# A helical minibinder against a Brevibacillus MarR family regulator

The starting design was an 84-residue minibinder that met its target, a MarR family transcriptional regulator from Brevibacillus, through three helices.

Target sequence: MGYYIGNMYRKMVQHISVQLRPFDITTEQFAALFQLYKSDGINQKELAKRTSKDQPTTTRILDALSRKGLIEKKMCQSDRRAFLISITTKGRKVMEEAIPVENKALEQVFEGLDSEQIEWLKQIMLHCSANIQRHTQE

Starting design: SLREILQAMREFLVLYWANLTDEELREEFIDILEDYYAFYEDGDDDDAAAEDYLDIALDFLFAAKQAGASPELIAEFKREFGIQ

Predicted structure:
């Protein structure tokens, strides 16, 4: 089962990546930008949690986005060891164009499935993940 | 939403990999690496997919460390992925 899920995931990422190429961002960079587009000015720990990434990986993604002028970091007033991450005007313009493209790419992946089948797929993934977590804590 | 499914699949994979033995991790590594080279062999130096495969490789390395993979195996994976 894990082999088939891994193969499917990599193929989905490939498809989405090709569609996002005009914006010069990866699928994971899009995911980070999407969180900031929805909720500007969150700290890096919260962003890492929302994207399910470790802190070093989150830093790498944010550094790439900062070099592209799509986000900015500033020191948190209340915690000098934390940074607040904000999307820039350029980042917002990119996301306004990229969001419909990413949505269409995902719709193409799941074409021919109805809403019940799509919901079942989500619930199956969550159920299997919960089983793994439960058994590894024993 | 459809993006939630993509996220859920990724989260499952990270958990799944983090519970594999060194031998099982090596098998998964080969599958990831084969997809990476197959994409490059189709002759496109445009690196969009290569950057996304680097992101997948980093997720795999994170999970392999959580699984307790030996330092030697981690170093092998990093070398083959071209990481540092």
């Amino acid at each position: 089962m894990g082999y088939y899920i891994g193969n499917m995931y990599r193929k989905m990422v490939q498809h989405i990546s090709v569609q996002l190429r005009p914006f010069d961002i990866t699928t994971e960079q899009f995911a980070a930008l999407f969180q900031l587009y929805k909720s500007d000015g969150i700290n890096q720990k919260e962003l890492a949690k929302r994207t399910s990434k470790d802190q070093p990986t989150t830093t790498r993604i944010l550094d790439a986005l900062s070099r592209k002028g799509l986000i900015e970091k500033k020191m948190c007033q209340s915690d000098r060891r934390a940074f607040l991450i904000s999307i820039t005007t350029k980042g917002r313009k990119v996301m306004e164009e990229a969001i419909p493209v990413e949505n269409k790419a995902l719709e193409q992946v799941f074409e021919g499935l109805d809403s019940e089948q799509i919901e079942w797929l989500k619930q199956i993934m969550l159920h299997c993940s919960a089983n793994i977590q439960r058994h590894t804590q024993e | 939403s459809l993006r939630e499914i993509l996220q859920a699949m990724r989260e499952f994979l990270v958990l799944y990999w983090a519970n594999l033995t060194d031998e099982e991790l090596r098998e998964e590594f080969i599958d990831i690496l084969e997809d990476y080279y197959a994409f490059y062999e189709d002759g496109d130096d445009d690196d969009a997919a290569a950057e996304d495969y680097l992101d997948i490789a980093l997720d795999f390395l994170f999970a392999a460390k959580q699984a307790g993979a030996s330092p030697e195996l981690i170093a092998e994976f990093k070398r083959e992925f071209g990481i540092q």

Helix 1 laid Ile5, Met9 and Phe12 against a largely nonpolar surface formed by the target's N-terminal and C-terminal helices. Helix 2 touched target Tyr3 and Arg10, while helix 3 crossed a more polar region around target Thr26, Lys53 and Arg60. All structures and binding effects described here were computed, not measured. Each mutant was built on, and compared with, the best design so far, termed the incumbent.

## The helix 1 face and the helix 3 flank

Y16H/E28K/A48E altered binder Tyr16, which rested on target Gly2, and binder Glu28 and Ala48, which grazed target Tyr3 and Ser17, respectively. The target was predicted to be bound less well than by the incumbent. His16 made only glancing contact, Glu48 approached the like-charged target Asp24, and helix 2 lost some packing. Repulsion and looser packing may both have contributed.

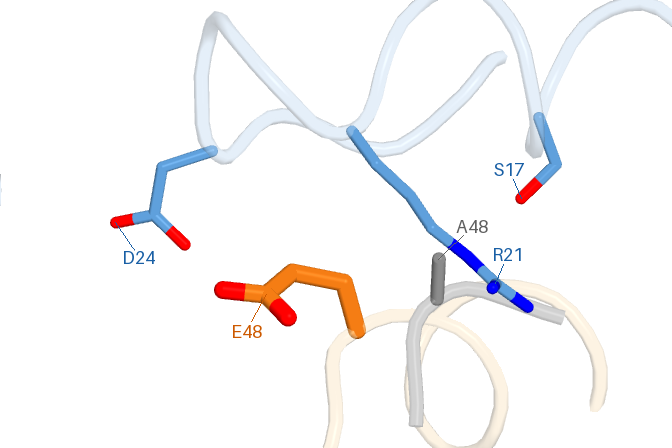
A48E is shown near target Ser17, Arg21 and Asp24, with the old side chain gray, the new one orange and target residues blue. The close-ups each come from a single predicted structure, whose polar contacts are dashed; the text counts only contacts that most of the models share.

In F12Y/A49L/D55Y, the original Phe12 lay against target Ile5, Met125, Cys128 and Ile132, and Ala49 brushed target Ser17. Asp55 had hydrogen-bonded to target Thr26 and paired with Arg60, but also lay against the acidic Glu28. This variant showed better predicted binding and became the incumbent. Tyr12 traded target Met125 for Gly2, and Leu49 reached target Gln14. Tyr55 spread over target Thr26, Glu28, Arg60 and Ile61 and hydrogen-bonded to Gln29. Its broad, uncharged ring plausibly suited this mixed surface, although no mutation was tested alone.

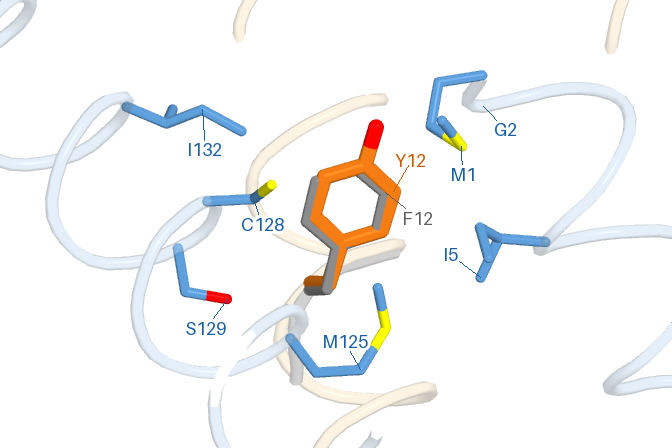
F12Y is shown with target Gly2, Ile5, Met125, Cys128 and Ile132.

I5L/L58Y/F62H changed binder Ile5, nestled among target Phe110, Ile118, Leu121 and Lys122, along with Leu58 and Phe62, which touched target Arg60 and Asp54. The modelled complex formed about as readily, and the incumbent was retained. Each replacement kept its predecessor's partners, suggesting some latitude in side-chain shape.

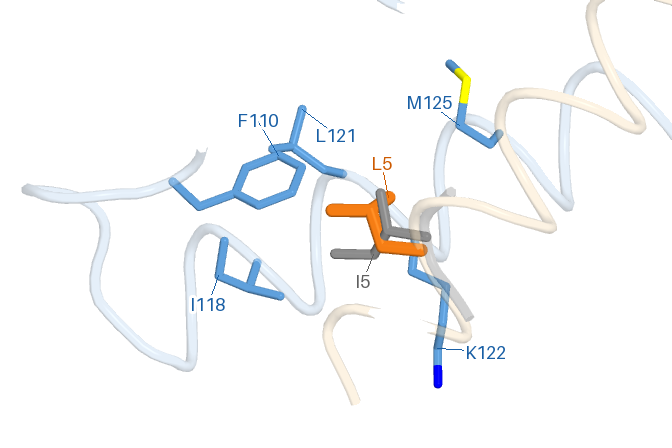
I5L is shown among target Phe110, Ile118, Leu121 and Lys122.

L2F/E28D/A48E replaced Leu2, which covered target Leu106, Glu107, Phe110 and Ile118, and the marginally engaged binder Glu28 and Ala48. The target was expected to be bound about as well as by the incumbent, which stayed. Phe2 covered the same patch. Glu48 again neared target Asp24 but now also paired with Lys68, perhaps offsetting the repulsion.

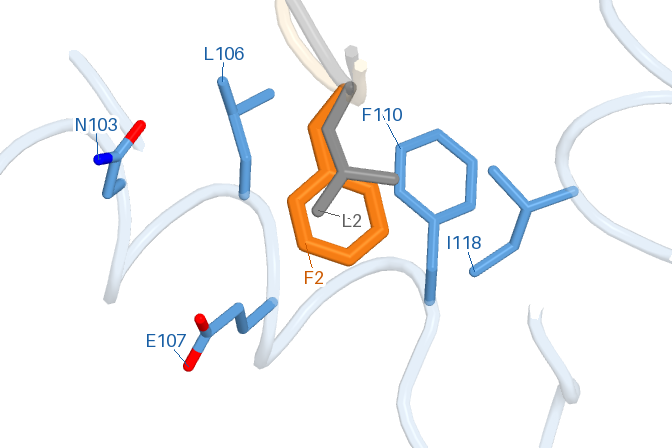
L2F is shown against target Leu106, Glu107, Phe110 and Ile118.

## The target's Ser52 loop and neighboring surfaces

Q7L/I32W/Y55A removed Gln7, which hydrogen-bonded to target Ser52 and the Arg50 backbone, Ile32, which leaned on target Arg10, and the broadly packed Tyr55. The variant showed poorer predicted binding and was discarded. Trp32 still met target Arg10, but Leu7 had no stable partner and Ala55 reached only target Glu28. Lost hydrogen bonds and lost ring packing were both plausible causes.

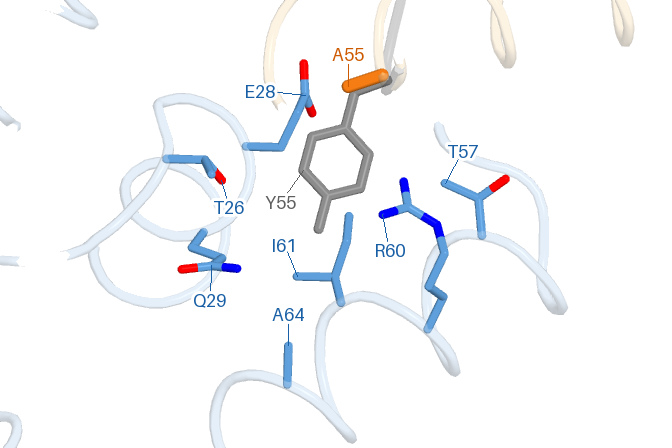
Y55A is shown with target Thr26, Glu28, Gln29, Arg60 and Ile61.

Before E11D/L13I/D59Y, Glu11 hydrogen-bonded to target Ser52, and Leu13 lay on target Ile5, Gly6 and Tyr9. Asp59 paired with target Lys53 near the like-charged Glu28 and Asp54. Upon mutation, the complex was predicted to form about as readily, leaving the incumbent in place. Ile13 kept the same partners, Asp11 took over the Lys53 salt bridge, and Tyr59 hydrogen-bonded to target Glu28. One polar arrangement apparently substituted for another.

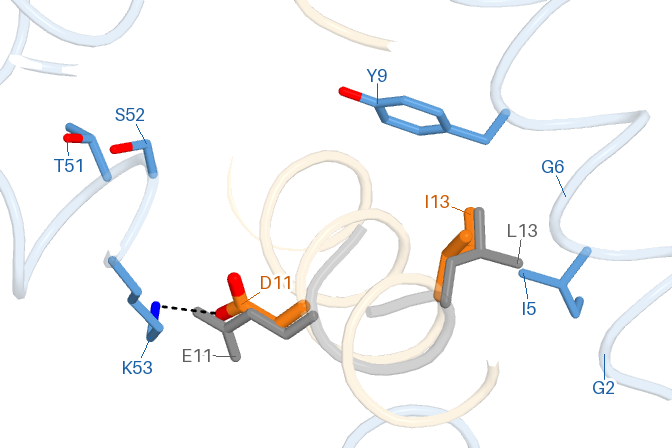
L13I and E11D are shown with target Ile5, Gly6, Tyr9, Ser52 and Lys53.

L6F/Y12F/Y16F placed phenylalanine where Leu6 had touched target Tyr9 and Met12, Tyr12 had bridged the target's terminal helices, and Tyr16 had met target Gly2. Modelled binding was about as good as that of the incumbent, which was kept. Phe6 extended to target Val13, Ile16 and Leu106, Phe12 regained Met125, and Phe16 added Tyr3, yet the extra packing brought no evident benefit. The reversion suggested that the Tyr12 hydroxyl was dispensable.

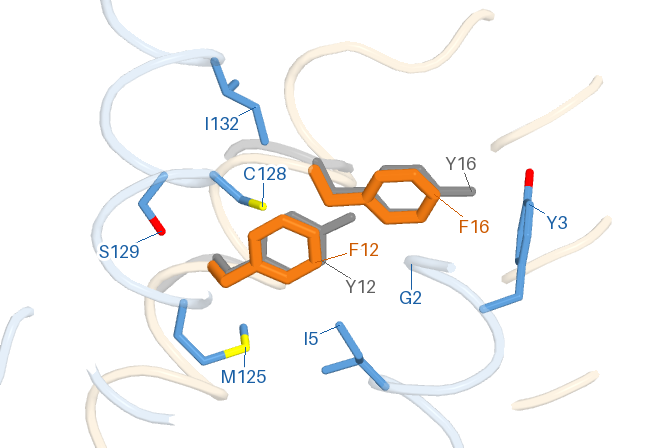
Y12F and Y16F are shown with target Gly2, Tyr3, Ile5, Met125 and Ile132.

Q7R/L13I/I32G revisited Gln7 at the target's Ser52 loop, Leu13 on its N-terminal helix and Ile32 on its Arg10. This variant showed poorer computed binding and was dropped. Arg7 and Ile13 preserved their contacts. Gly32 offered target Arg10 only a backbone hydrogen bond, and binder Asp35 lost its salt bridge to that arginine. Glycine, a poor helix former, may have loosened helix 2, though a cost from Arg7 could not be excluded.

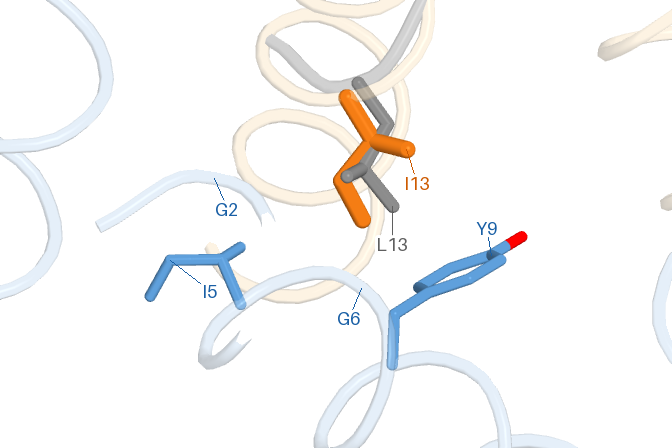
L13I is shown beside target Gly2, Ile5, Gly6 and Tyr9.

## Helix 3 and the target's charged surface

D46G/L54F/D59P removed the salt bridges from Asp46 to target Arg21 and from Asp59 to target Lys53, and replaced Leu54, which skimmed target Arg60. The modelled complex formed less readily, and the mutant was rejected. Phe54 settled against Arg60, but Gly46 made no lasting contact and Pro59 hardly any. Since tyrosine had been tolerated at position 59, helix distortion by proline, uncompensated loss of charge pairs, or both seemed likely.

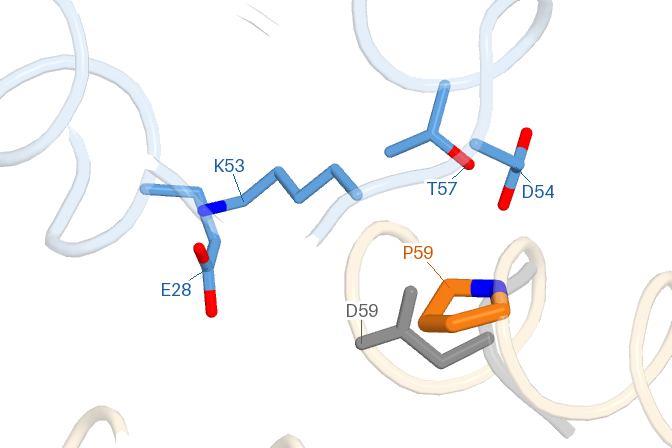
D59P is shown near target Glu28, Lys53, Asp54 and Thr57.

L49D/E51S/Y55T changed Leu49, which rested on target Gln14, Glu51, which engaged target Thr26 and Gln29, and Tyr55 beside it. The target was predicted to be bound less well than by the incumbent, which remained. Asp49 paired with target Arg21, but binder Asp46 lost that same partner. Ser51 scarcely reached target Thr26, and Thr55 retained only target Glu28. The shorter side chains probably left this surface poorly covered.

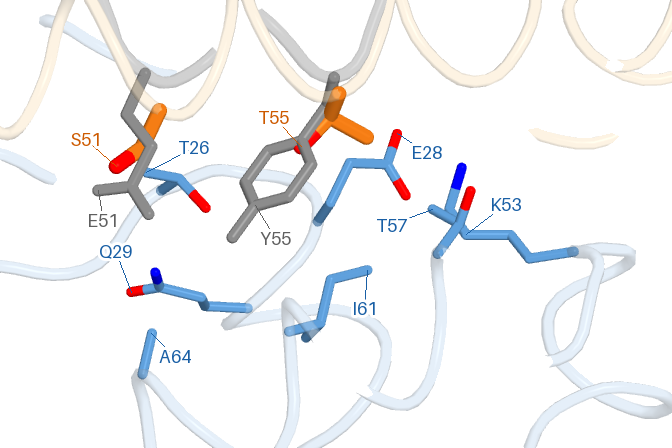
Y55T and E51S are shown with target Thr26, Glu28, Gln29 and Ile61.

R3N/Y55W replaced Tyr55 together with Arg3, which lay on target Phe30 and Phe34, paired with Glu102 and hydrogen-bonded to Asn103. The variant showed poorer predicted binding and was not kept. Asn3 managed only a hydrogen bond to Glu102. Trp55 touched target Glu28, Thr57 and Ile61 but missed Thr26, Gln29 and Arg60. Either change could have been responsible, and bulk alone did not reproduce the tyrosine's contacts.

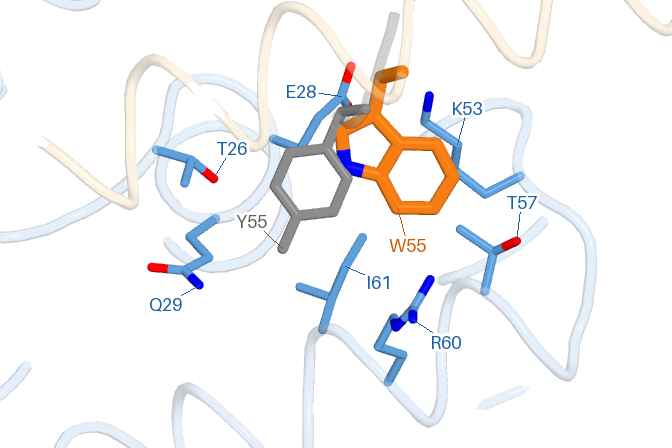
Y55W is shown with target Thr26, Glu28, Gln29, Thr57, Arg60 and Ile61.

R10Q/A48N altered binder Arg10, which packed against target Tyr9, bonded to the Thr51 and Ser52 backbone and paired with Glu28, while crowding the like-charged Lys53. Ala48 had only brushed target Ser17, Ile25 and Thr26. The complex was predicted to form more readily, making this mutant the incumbent. Gln10 kept target Tyr9 and the Ser52 backbone bond, while Asn48 hydrogen-bonded to target Asp24 and lay against Thr26. Neutral amides probably supplied hydrogen bonds without repulsion, but their separate contributions were unresolved.

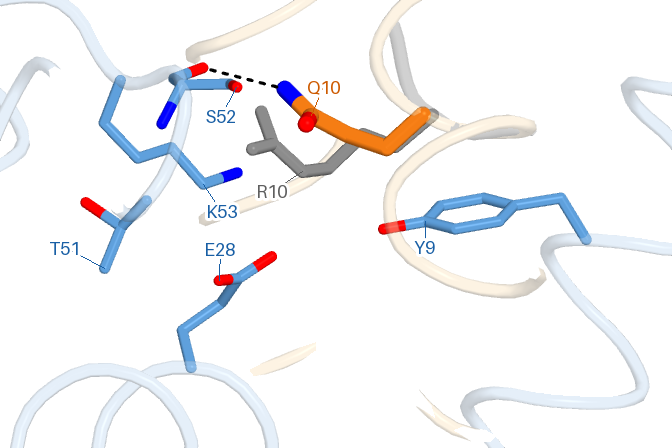
R10Q is shown with target Tyr9, Glu28, Thr51, Ser52 and Lys53.

## The center and edges of helix 1

R3L/M9W changed Arg3, still engaging target Phe30, Phe34 and Glu102, and Met9, seated among target Ile5, Met8, Tyr9, Met12 and Met125. The target was expected to be bound less well than by the incumbent, which was retained. Leu3 kept only Phe34. Trp9 preserved the methionine's partners, but binder Leu2, Glu4 and Ile5 each lost some packing. The rigid indole may have displaced helix 1, compounding the lost salt bridge.

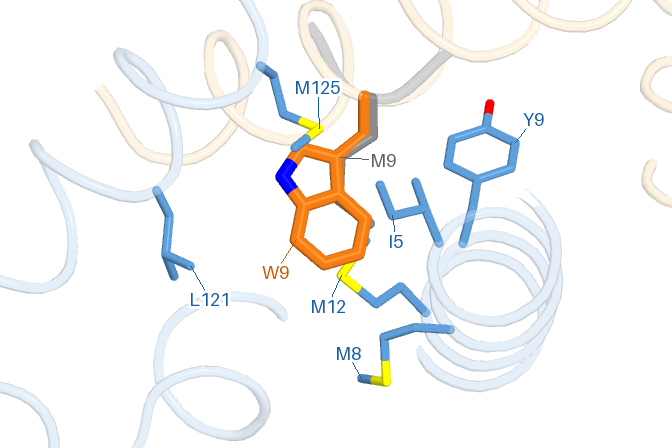
M9W is shown among target Ile5, Met8, Tyr9, Met12 and Met125.

L2G/D44L removed Leu2 from the patch around target Leu106 and Phe110 and eliminated Asp44, which paired with target Arg21. The variant showed essentially unchanged predicted binding and was not adopted. Gly2 of the binder barely reached the patch, and Leu44 had no steady partner. The contacts did not explain this tolerance, although binder Asp46 remained available to Arg21.

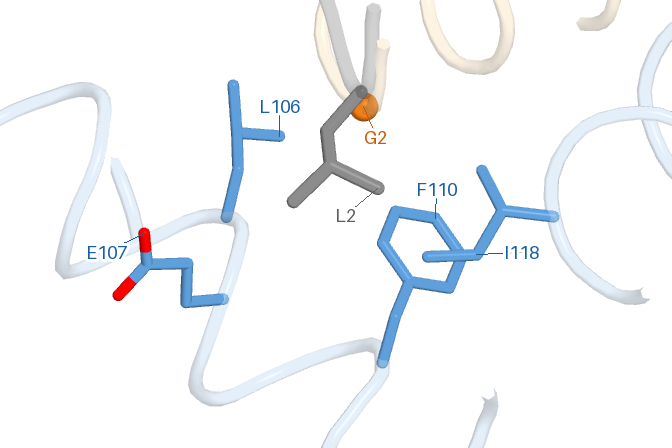
L2G is shown beside target Leu106, Glu107, Phe110 and Ile118.

L15E/F39S replaced Leu15, which lay on target Ser129, Ile132 and Gln133, and Phe39, which had no consistent target contact. The modelled complex formed about as readily, so the incumbent stood. Ser39 stayed unengaged, while Glu15 kept Ile132 and hydrogen-bonded to Gln133. This partly polar edge apparently accepted either chemistry.

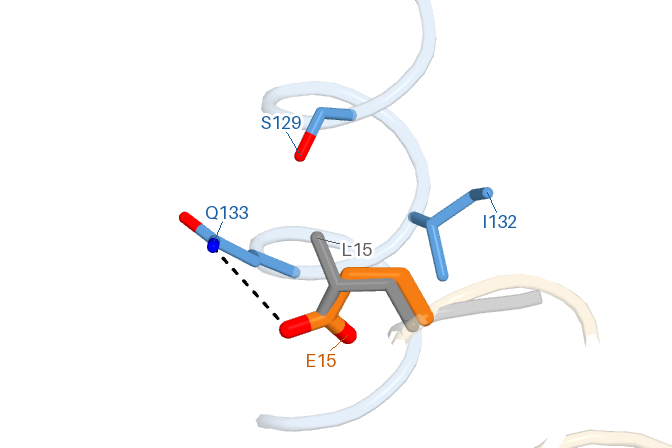
L15E is shown with target Ser129, Ile132 and Gln133.

Y16F/E24Q changed Tyr16, resting on target Gly2, and the unengaged binder Glu24. Predicted binding was about equal to that of the incumbent, which was kept. Phe16 added target Tyr3, which Gln24 only grazed, and binder Glu28 paired with target Arg10. The Tyr16 hydroxyl again appeared unnecessary.

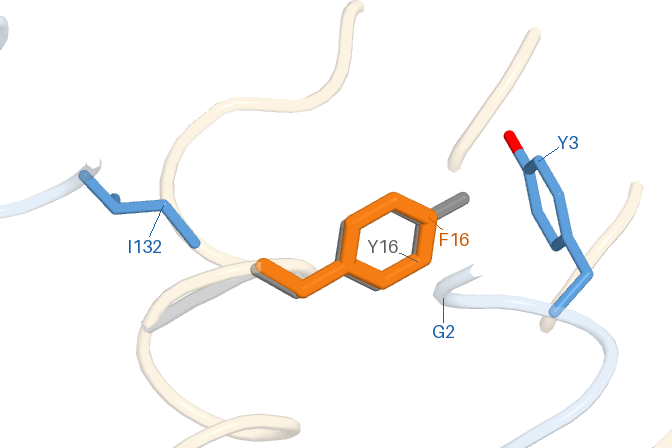
Y16F is shown near target Gly2, Tyr3 and Ile132.

## The overall interface

The best design carried F12Y/A49L/D55Y and R10Q/A48N. It was predicted to bind better than the starting design, with a confidently modelled interface.

Final design: SLREILQAMQEYLVLYWANLTDEELREEFIDILEDYYAFYEDGDDDDNLAEDYLYIALDFLFAAKQAGASPELIAEFKREFGIQ

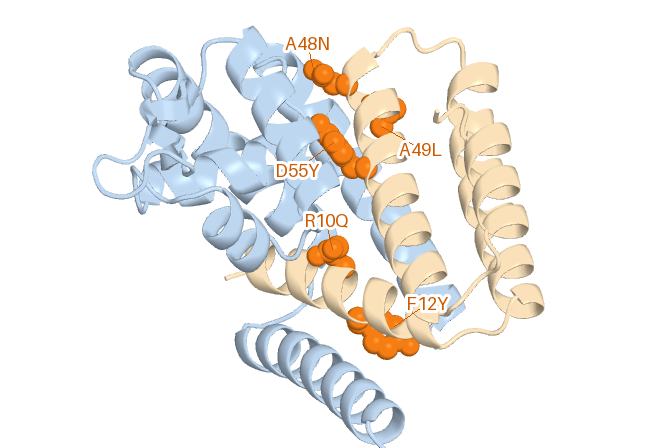
The whole final complex is shown with the target pale blue, the binder pale orange and the side chains that differ from the start as orange spheres.

Because mutations were always combined, preferences at individual positions remained inferences. On binder helix 1, the predictions favored a nonpolar face with isoleucine or leucine at positions 5 and 13, flexible methionine at 9 and either tyrosine or phenylalanine at 12 and 16. Arg3 suited target Glu102 and its aromatic neighbors, while glutamines at 7 and 10 suited the target's Ser52 loop. Binder positions 2 and 15 were permissive.

On binder helix 3, the predictions favored Tyr55 across target Thr26, Gln29, Arg60 and Ile61, since every mutant replacing it fared worse. Asn48 and Leu49 accompanied the predicted gains. Binder Asp52, hydrogen-bonded to target Ser17 and Thr27, was never varied, and the salt bridges from binder Asp35 and Asp46 to target Arg10 and Arg21 appeared worth preserving. The predictions argued against shortening Arg3, placing tryptophan at 9 or 55, introducing glycine or proline within the contacting helices, and leaving like charges uncompensated near target Asp24 or Lys53.